The target is a DUF5678 domain-containing protein from *Clostridium*, and the binder is a nanobody.

Target sequence: MLWNEVRKTYPNKWIVFDSLKQHEEDNKLIIEDVAIIEVFDDINDAFKCYRMLHRKDKTRELSFGNTKEELLVYENERIGLIR

Starting nanobody sequence: QVQLVESGGGSVQAGGSLRLSCAASGNLELSLAVGWFRQAPGKEREGVAALSRYTDKPYYADSVKGRFTVSLDNAKNTVYLQMNSLKPEDTALYYCAARKLGLRISLNPFAGMDYWGQGTQVTVSA

Computed backbone of the complex, before any changes:
């Protein structure tokens, strides 16, 4: 499901998802297409869900974000310098 | 709100070890990042070691890699910094810090800390 479609379907929500398509640009990870796992009103509940699933299977391309963001961007600032 | 209180600082000879503790009054499991900074007299405060709660990975300044270990005990709501093979240049005021959840996620665990402790002094003599 494209991120713009997610935003229209679930306005002002926290989404836990698998990333199906993403790209890197200038040390930023930009999410394009997602498989929705669960929808929350509260950031803490979304974060708990994300962490539970991530600990269970670290091979999944899991993330969470808010549909307020026109573009989901995860800043990868200096991560290559911090190991 | 999270309140942070450091302990475990003191004086030690070079080559020695210390373990710092940071007790939190809020749930650190819901923080995006927790970690340690230090400030020596006349210097800028610098990141030392942090744990990202998003990646579940620790991050270290190059100057402390292999000597320092950051960890979080969720049951005790406490962040630790194990400091081994201490050097005189590690002498500083050490601060515990935490970053809360927010709309944007930075993968740099040292960025944007929201809560700070008062600090604990570490002094390493030659």
């Amino acid at each position: 499901m494209l991120w713009n479609e997610v935003r229209k379907t679930y306005p002002n929500k926290w989404i836990v998802f698998d990333s199906l398509k993403q790209h890197e640009e200038d040390n930023k990870l930009i999410i394009e297409d997602v498989a929705i796992i669960e929808v929350f009103d509260d950031i803490n509940d979304a974060f708990k869900c994300y962490r539970m699933l991530h600990r269970k299977d670290k091979t999944r391309e899991l993330s969470f974000g808010n549909t307020k963001e026109e573009l989901l961007v995860y800043e990868n600032e200096r991560i290559g310098l911090i190991r | 709100q999270v309140q942070l209180v450091e302990s475990g600082g003191g004086s030690v000879q070079a080559g020695g070890s210390l373990r710092l503790s940071c007790a939190a009054s809020g749930n650190l499991e819901l923080s995006l990042a927790v970690g340690w900074f230090r400030q020596a007299p006349g210097k800028e405060r610098e990141g030392v070691a942090a744990l990202s709660r998003y990646t579940d990975k620790p991050y270290y300044a190059d100057s402390v890699k292999g000597r320092f270990t950051v960890s979080l005990d969720n049951a005790k709501n406490t962040v630790y910094l194990q400091m081994n093979s201490l050097k005189p240049e590690d002498t500083a005021l050490y601060y515990c810090a935490a970053r809360k959840l927010g709309l944007r996620i930075s993968l740099n665990p040292f960025a944007g800390m929201d809560y700070w402790g008062q600090g604990t002094q570490v002094t390493v003599s030659a």

Every structure and every binding outcome described here was computed, not measured in a laboratory. Residue numbers run sequentially along each chain.

## Step 1: R53L

Residue 53 sits in CDR2 of the nanobody. In the starting design, R53 lies against the target's F47, and its backbone makes an H-bond to the target's R51. Its side chain is also close to R51, so two positive charges sit near each other. The mutation replaces this long, charged side chain with a shorter, greasy one. What should happen?

The mutation is predicted to strengthen binding, and R53L becomes the running best. L53 keeps the contact with F47 and the backbone H-bond, and now also rests against R51. The nanobody's E29 gains a salt bridge and a backbone H-bond to the same arginine. A likely reason is the removal of the repulsion between like charges, with a hydrophobic side chain left facing an aromatic one.

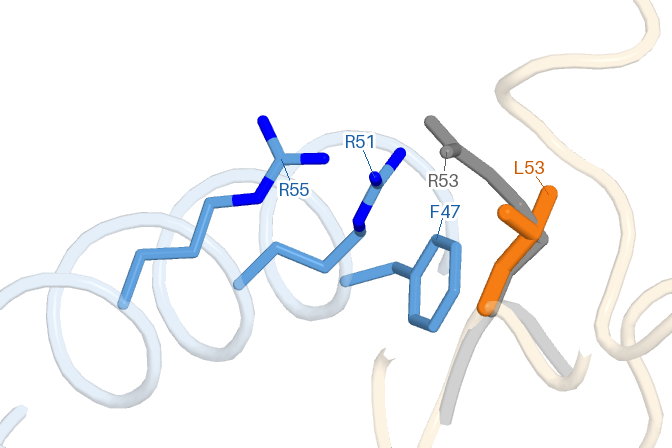
Close-up of R53L with the target's F47, R51 and R55; the old side chain is gray, the new one orange and the target's residues blue. Here and below, any dashes link polar atoms that lie close in one sampled model; the text follows the consensus of the predictions, so the two can differ.

## Step 2: G102F

G102 is in CDR3, near the tip of the loop. Having no side chain, it makes only slight contact with the target's W14 and I43. Phenylalanine puts a large aromatic ring there, beside two hydrophobic target residues.

The complex is predicted to be destabilized, so the running best stays as it was. F102 touches W14 and I43 no more firmly than glycine did. Elsewhere, the nanobody's L32 even gains a contact with the target's F47. The contacts therefore don't explain the loss. One possibility is that the loop needs glycine's small size or flexibility here.

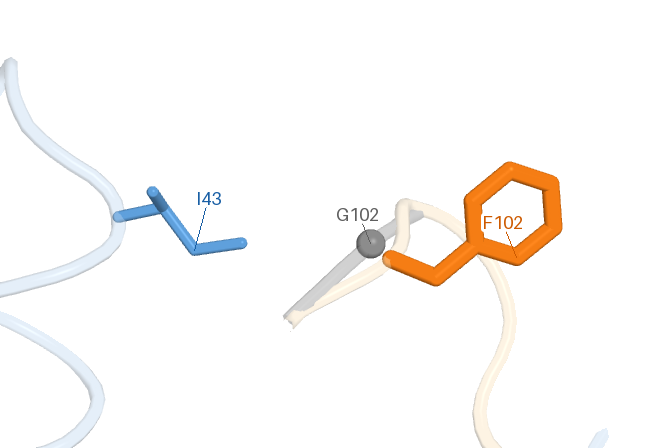
Close-up of G102F with the target's I43.

## Step 3: Y59K

Y59 lies at the end of CDR2, where its ring rests against the target's I79. Lysine swaps the ring for a flexible chain with a positive charge.

Predicted binding hardly changes, and the running best is kept. K59 has no lasting contact with the target, so the packing against I79 is gone at almost no predicted cost. The likely lesson is that this contact, at least on its own, contributes little.

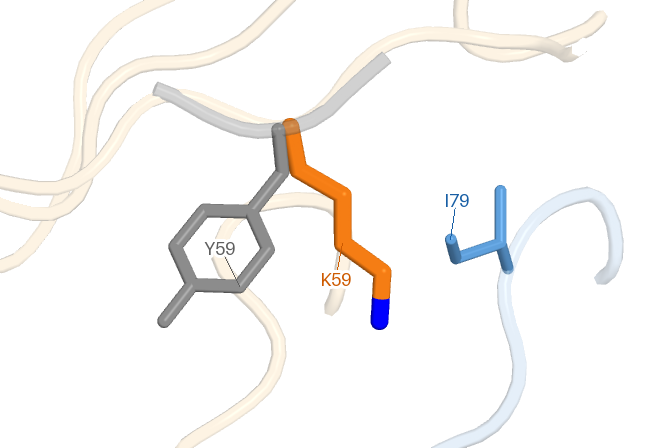
Close-up of Y59K with the target's I79.

## Step 4: L103Y

L103 is in CDR3 and packs against the target's W14 and N66. Tyrosine is larger, aromatic and carries a hydroxyl group, so it could reach further across this patch.

The change is predicted to make no real difference, and L103 stays in the running best. Y103 still covers W14 and N66 and adds contact with the target's E69. More contact is evidently not enough here, perhaps because most of what tyrosine adds is packing against a charged residue.

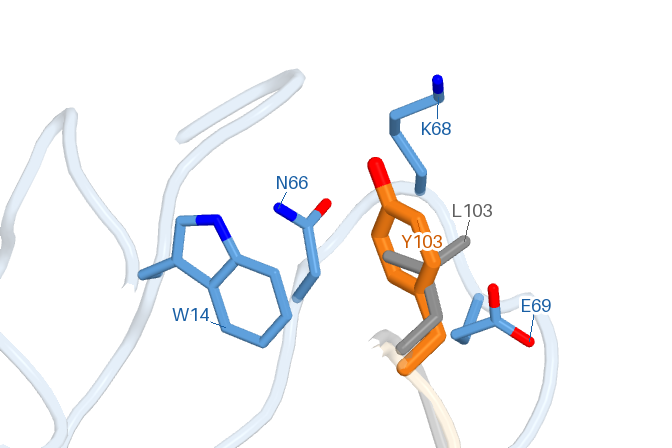
Close-up of L103Y with the target's W14, N66, K68 and E69.

## Step 5: S31K

S31 belongs to CDR1 and only grazes the target's F47. Lysine is much longer and positively charged.

Binding is predicted to stay about the same, so the running best is unchanged. K31 also only brushes F47, and in CDR3 the nanobody's F110 loses its contact with the target's I79. A side chain with so little to interact with probably has little influence, whatever its charge.

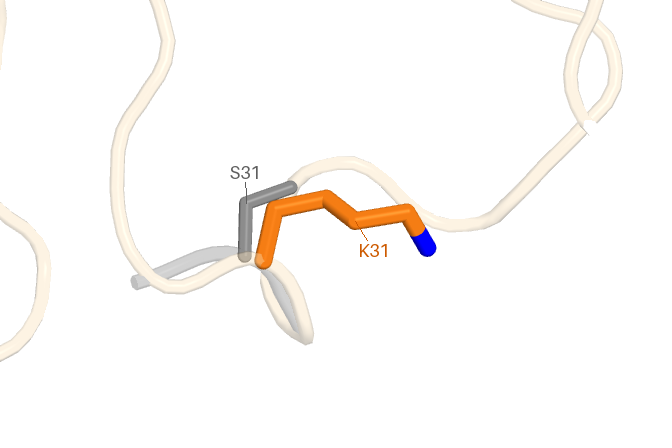
Close-up of S31K, with no target residue close enough to be drawn.

## Step 6: I105F

I105, in CDR3, packs against the target's F64 and Y74, while its backbone pairs with the backbone of the target's E75 through an H-bond. Phenylalanine is also hydrophobic, but bulkier and aromatic.

The two versions are predicted to bind about equally well, and I105 is retained. F105 lies against the same two aromatic residues, though the backbone H-bond to E75 is no longer seen. The simplest inference is that this greasy patch accepts either hydrophobic side chain.

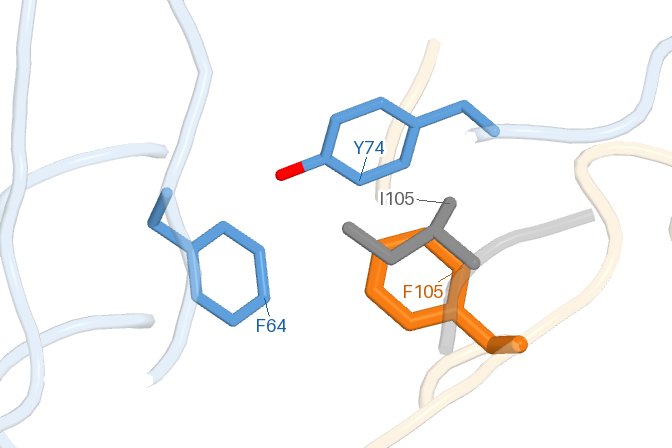
Close-up of I105F with the target's F64 and Y74.

## Step 7: R104S

R104 is the next residue along CDR3. In the starting design it forms a salt bridge with the target's E69, but in the running best it makes only light contact with the target's E75. Serine is small and uncharged, so the chance of any salt bridge is lost.

Predicted binding is again nearly level, and R104 stays. S104 has no stable contact with the target. Since the arginine was holding on only loosely in this model, its removal probably gives up little.

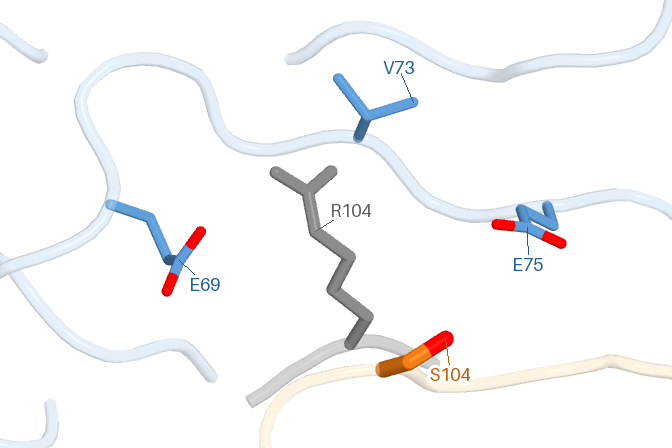
Close-up of R104S with the target's E69, V73 and E75.

## Step 8: Y54M

Y54 is in CDR2, next to L53, and is busy. It packs against the target's Y50 and F64, its side chain makes an H-bond to S63, and its backbone makes one to Y50. Methionine is hydrophobic and flexible, but has neither a ring nor a hydroxyl group.

The mutant is predicted to bind more weakly, and the running best remains. M54 rests against F47 and Y50, but the contact with F64 and both H-bonds are missing. Nearby, L53 no longer packs against R51, and F110 loses I79. Greasiness alone seems a poor substitute for a side chain that both packs and forms an H-bond.

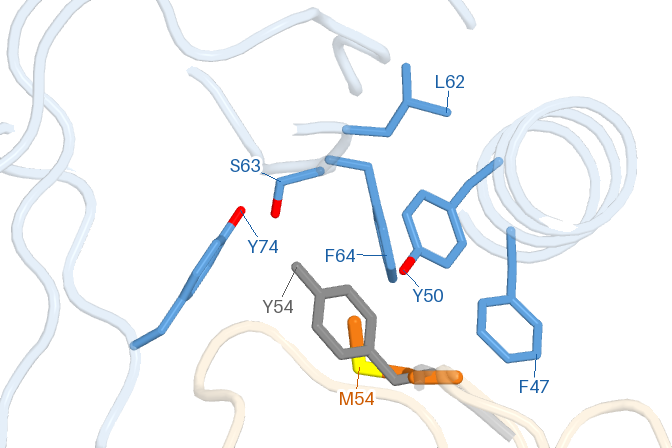
Close-up of Y54M with the target's F47, Y50, L62, S63, F64 and Y74.

## Step 9: L107Y

L107, in CDR3, lies against the target's E75 and N76, and its backbone makes an H-bond to the backbone of E75. Tyrosine offers a larger surface and a hydroxyl group.

No clear change in binding is predicted, so L107 is kept. Y107 extends its contact to the target's E77, but the backbone H-bond to E75 is no longer present, and F110 again loses I79. The gains and losses may roughly cancel.

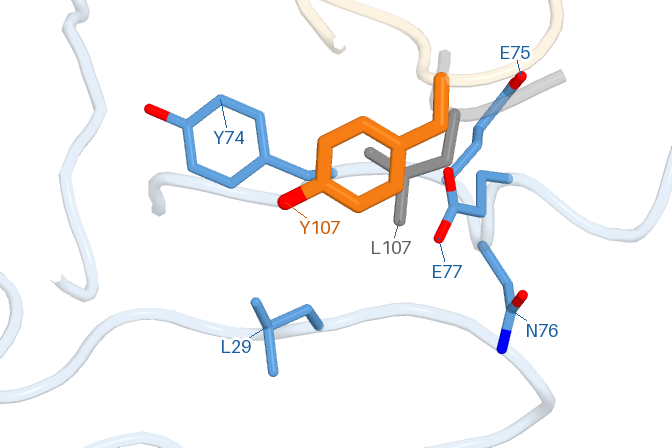
Close-up of L107Y with the target's L29, Y74, E75, N76 and E77.

## Step 10: L30P

L30 is in CDR1, where it packs against the target's N44 and K48. Proline is also nonpolar, but its ring restricts the backbone.

The mutation is predicted to weaken binding, and the running best stands. P30 has only a faint contact with N44 and none with K48, and neighboring E29 loses its backbone H-bond to R51. Proline's rigidity probably suits this stretch of CDR1 badly.

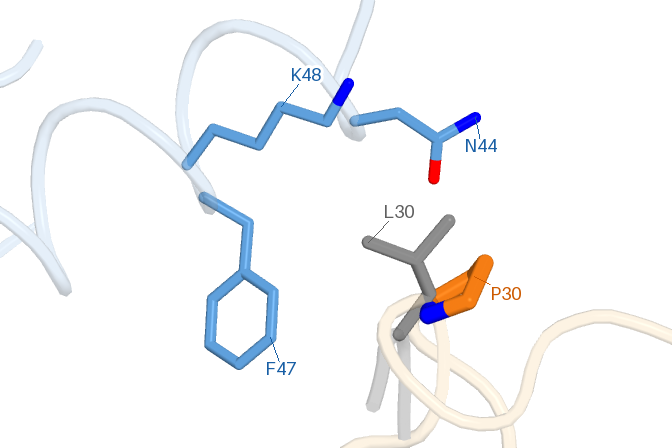
Close-up of L30P with the target's N44, F47 and K48.

## Step 11: L30N/T55L/R99A

Three mutations come together. L30 packs against N44 and K48, as before. T55, in CDR2, makes a backbone H-bond to the target's H54. R99, in CDR3, has no steady contact with the target. The set puts a polar side chain at 30, a greasy one at 55 and a small, uncharged one at 99.

The triple mutant is predicted to bind more tightly and becomes the running best. N30 still packs against N44, L55 lightly touches H54 and K58, and A99 remains out of contact. Around them, Y54 gains F47, and D56 exchanges its salt bridge with R51 for packing against K58. The contacts of Y59 and F110 with I79 disappear. With gains and losses this mixed, the contacts don't settle the reason, and no single mutation can be given the credit. Asparagine at least matches the polarity of N44.

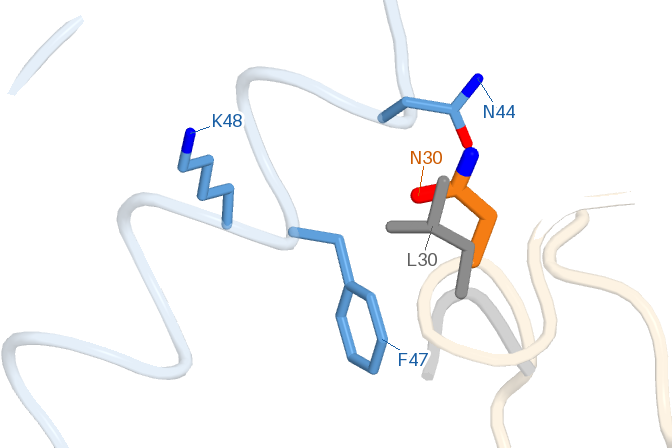
Close-up of L30N with the target's N44, F47 and K48.

## Step 12: Y54P

Position 54 returns, now in the new running best. Y54 packs against F47, Y50 and F64, with its side-chain H-bond to S63 and its backbone H-bond to Y50. Proline removes the aromatic ring and the hydroxyl group, and also stiffens the backbone.

The complex is predicted to be strongly destabilized, and the running best is unchanged. The model no longer places the nanobody on the target with any confidence, so new contacts can't be described. Losing the tyrosine's interactions and constraining the loop would both be expected to hurt.

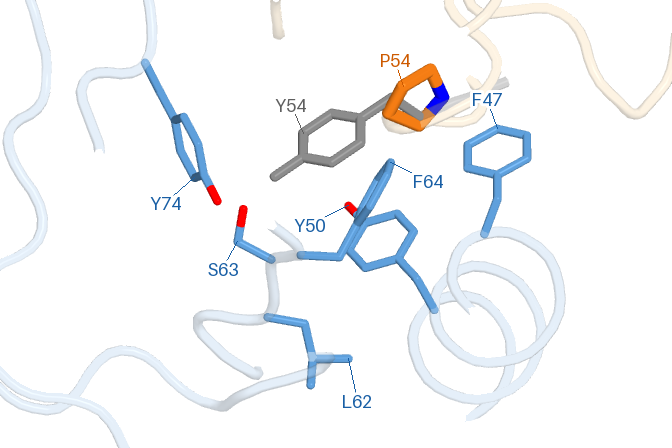
Close-up of Y54P with the target's F47, Y50, L62, S63, F64 and Y74.

## Step 13: L53H/K57Q/L107V

This set spans two loops. In CDR2, L53 packs against F47 and R51, while K57 has no steady contact. In CDR3, L107 packs against E75 and N76 and pairs with E75 through the backbone. Histidine is more polar than leucine, glutamine removes lysine's charge, and valine is a slightly shorter hydrophobic residue.

Together they are predicted to weaken binding, so none is carried forward. H53 keeps its neighbors and makes a backbone H-bond to R51, and Q57 still touches nothing firmly. V107 moves to the target's E77, R78 and I79, without the backbone H-bond to E75. N30 loses N44, and Y54 loses F47. The shift around 107 is the most visible change, but the blame can't be assigned to one mutation.

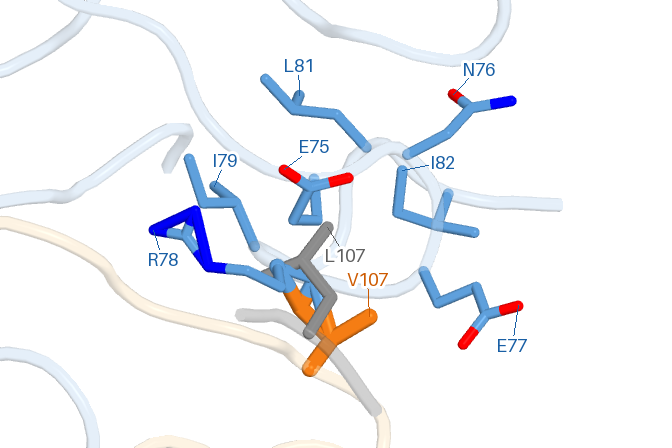
Close-up of L107V with the target's E75, N76, E77, R78, I79, L81 and I82.

## Step 14: L53R

This mutation puts the original arginine back at position 53, now in the improved background. L53 packs against F47 and R51.

The reversal is predicted to destabilize the complex, and L53 stays. R53 makes a backbone H-bond to R51, but its positive charge is again close to that arginine, and its packing against F47 is gone. D56 regains a salt bridge with R51 and Y59 regains I79, yet these don't make up the difference. The result mirrors Step 1 and supports the same inference about repulsion.

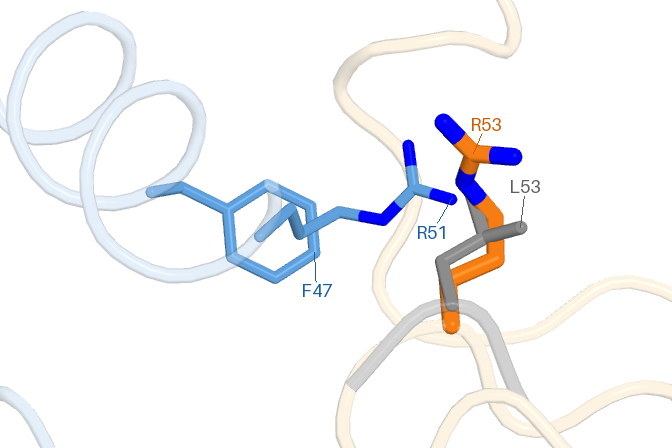
Close-up of L53R with the target's F47 and R51.

## Step 15: Y54E

Y54 still contacts F47, Y50 and F64, and makes H-bonds to S63 and Y50. Glutamate can form H-bonds, but it is negatively charged and has no ring.

Binding is predicted to be far weaker, and the running best is kept. E54 retains the backbone H-bond to Y50 and some contact with Y50 and F64, but loses F47 and S63. The whole nanobody shifts on the target. E29 loses its salt bridge with R51, N30 loses N44, and L53 loses F47. A charge set among aromatic residues is a likely cause.

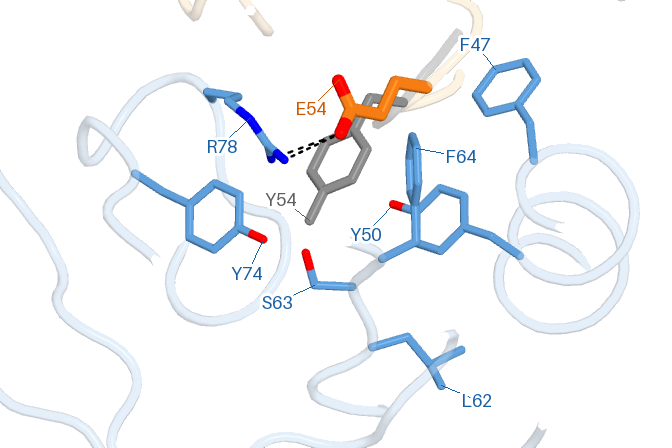
Close-up of Y54E with the target's F47, Y50, L62, S63, F64, Y74 and R78.

## Step 16: Y54R/K57L/S106A

Y54 has the same contacts as before, K57 has no steady ones, and S106, in CDR3, touches E75 only slightly. Arginine brings a positive charge to 54, while leucine and alanine make the other two positions less polar.

The combination is predicted to bind more weakly, so the running best remains. R54 keeps Y50 and finds a salt bridge with the target's E77, but F47, F64 and S63 are lost. L57 just reaches the target's L81, and A106 has no lasting contact. The new salt bridge apparently doesn't repay what the tyrosine provided, although the other two mutations may contribute.

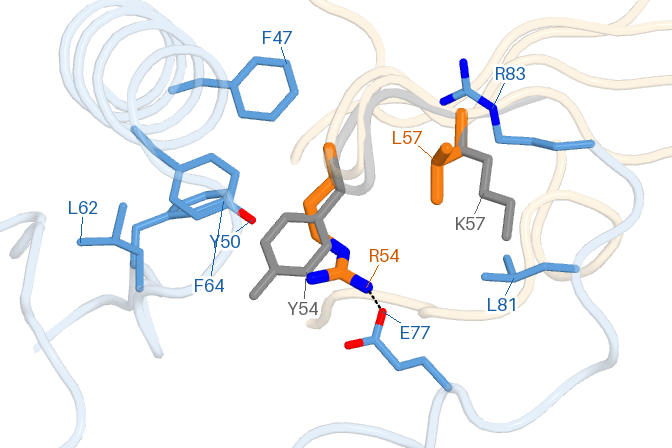
Close-up of Y54R and K57L with the target's F47, Y50, L62, F64, E77, L81 and R83.

## Step 17: L103S

In the running best, L103 packs against W14, N66 and E69. Serine is much smaller and polar, so it gives up greasy surface in exchange for a hydroxyl group.

The mutation is predicted to stabilize the complex and gives a new running best. S103 no longer contacts W14 or N66, but it makes an H-bond to E69 and rests against it. Y59 also regains I79. A small polar side chain probably suits the charged E69 better than leucine does. Y103 had a hydroxyl group too, but showed only packing there.

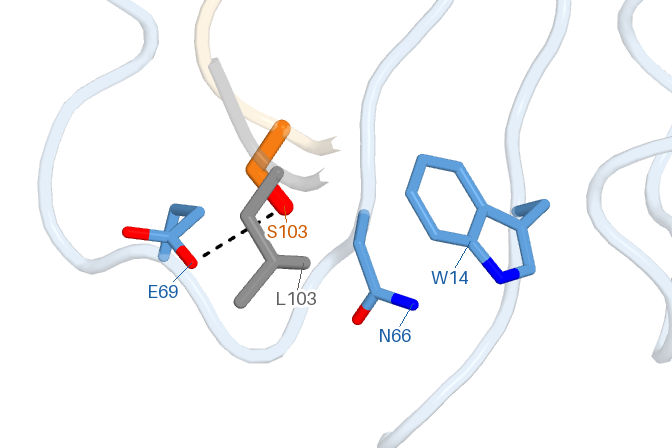
Close-up of L103S with the target's W14, N66 and E69.

## The overall best

The design from Step 17 is the overall best, carrying R53L, L30N, T55L, R99A and L103S. It is predicted to bind far more tightly than the starting nanobody, though confidence in its modelled interface is only moderate.

Final nanobody sequence: QVQLVESGGGSVQAGGSLRLSCAASGNLENSLAVGWFRQAPGKEREGVAALSLYLDKPYYADSVKGRFTVSLDNAKNTVYLQMNSLKPEDTALYYCAAAKLGSRISLNPFAGMDYWGQGTQVTVSA

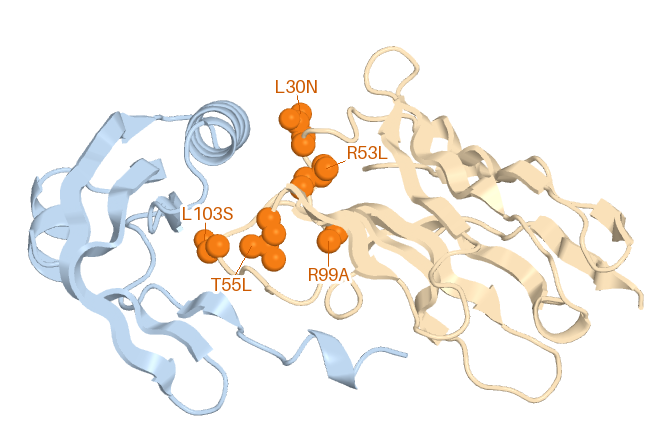
The whole final complex, with the target in pale blue, the binder in pale orange and the side chains that differ from the start as orange spheres.

## What this target wants from a binder

The predictions favor a CDR2 built around Y54. An aromatic side chain with a hydroxyl group fits among F47, Y50 and F64 and reaches S63. Methionine, proline and glutamate each weaken predicted binding there, and arginine does so as part of a set. Beside it, position 53 favors a hydrophobic side chain against F47. Arginine is unfavorable next to the target's R51, and histidine appeared only in a losing combination.

R51 itself is better met by a negative charge, as with E29 in the final model. In CDR1, position 30 should not be proline. Asparagine is acceptable there, but its own benefit is unproven because it arrived with T55L and R99A.

In CDR3, a small polar serine at 103 suits E69 better than leucine or tyrosine. Position 105 wants a hydrophobic side chain against F64 and Y74, and either isoleucine or phenylalanine serves. Position 107 tolerates leucine or tyrosine, while valine remains in doubt. Glycine at 102 is best left alone. Positions 31, 59 and 104 look forgiving in the changes tried, so they offer room to adjust other properties.

The broader lesson is to match the character of each patch: aromatic and hydrophobic groups near F47 and F64, negative charge near R51, and a small polar group near E69. Extra contacts alone don't reliably improve the prediction.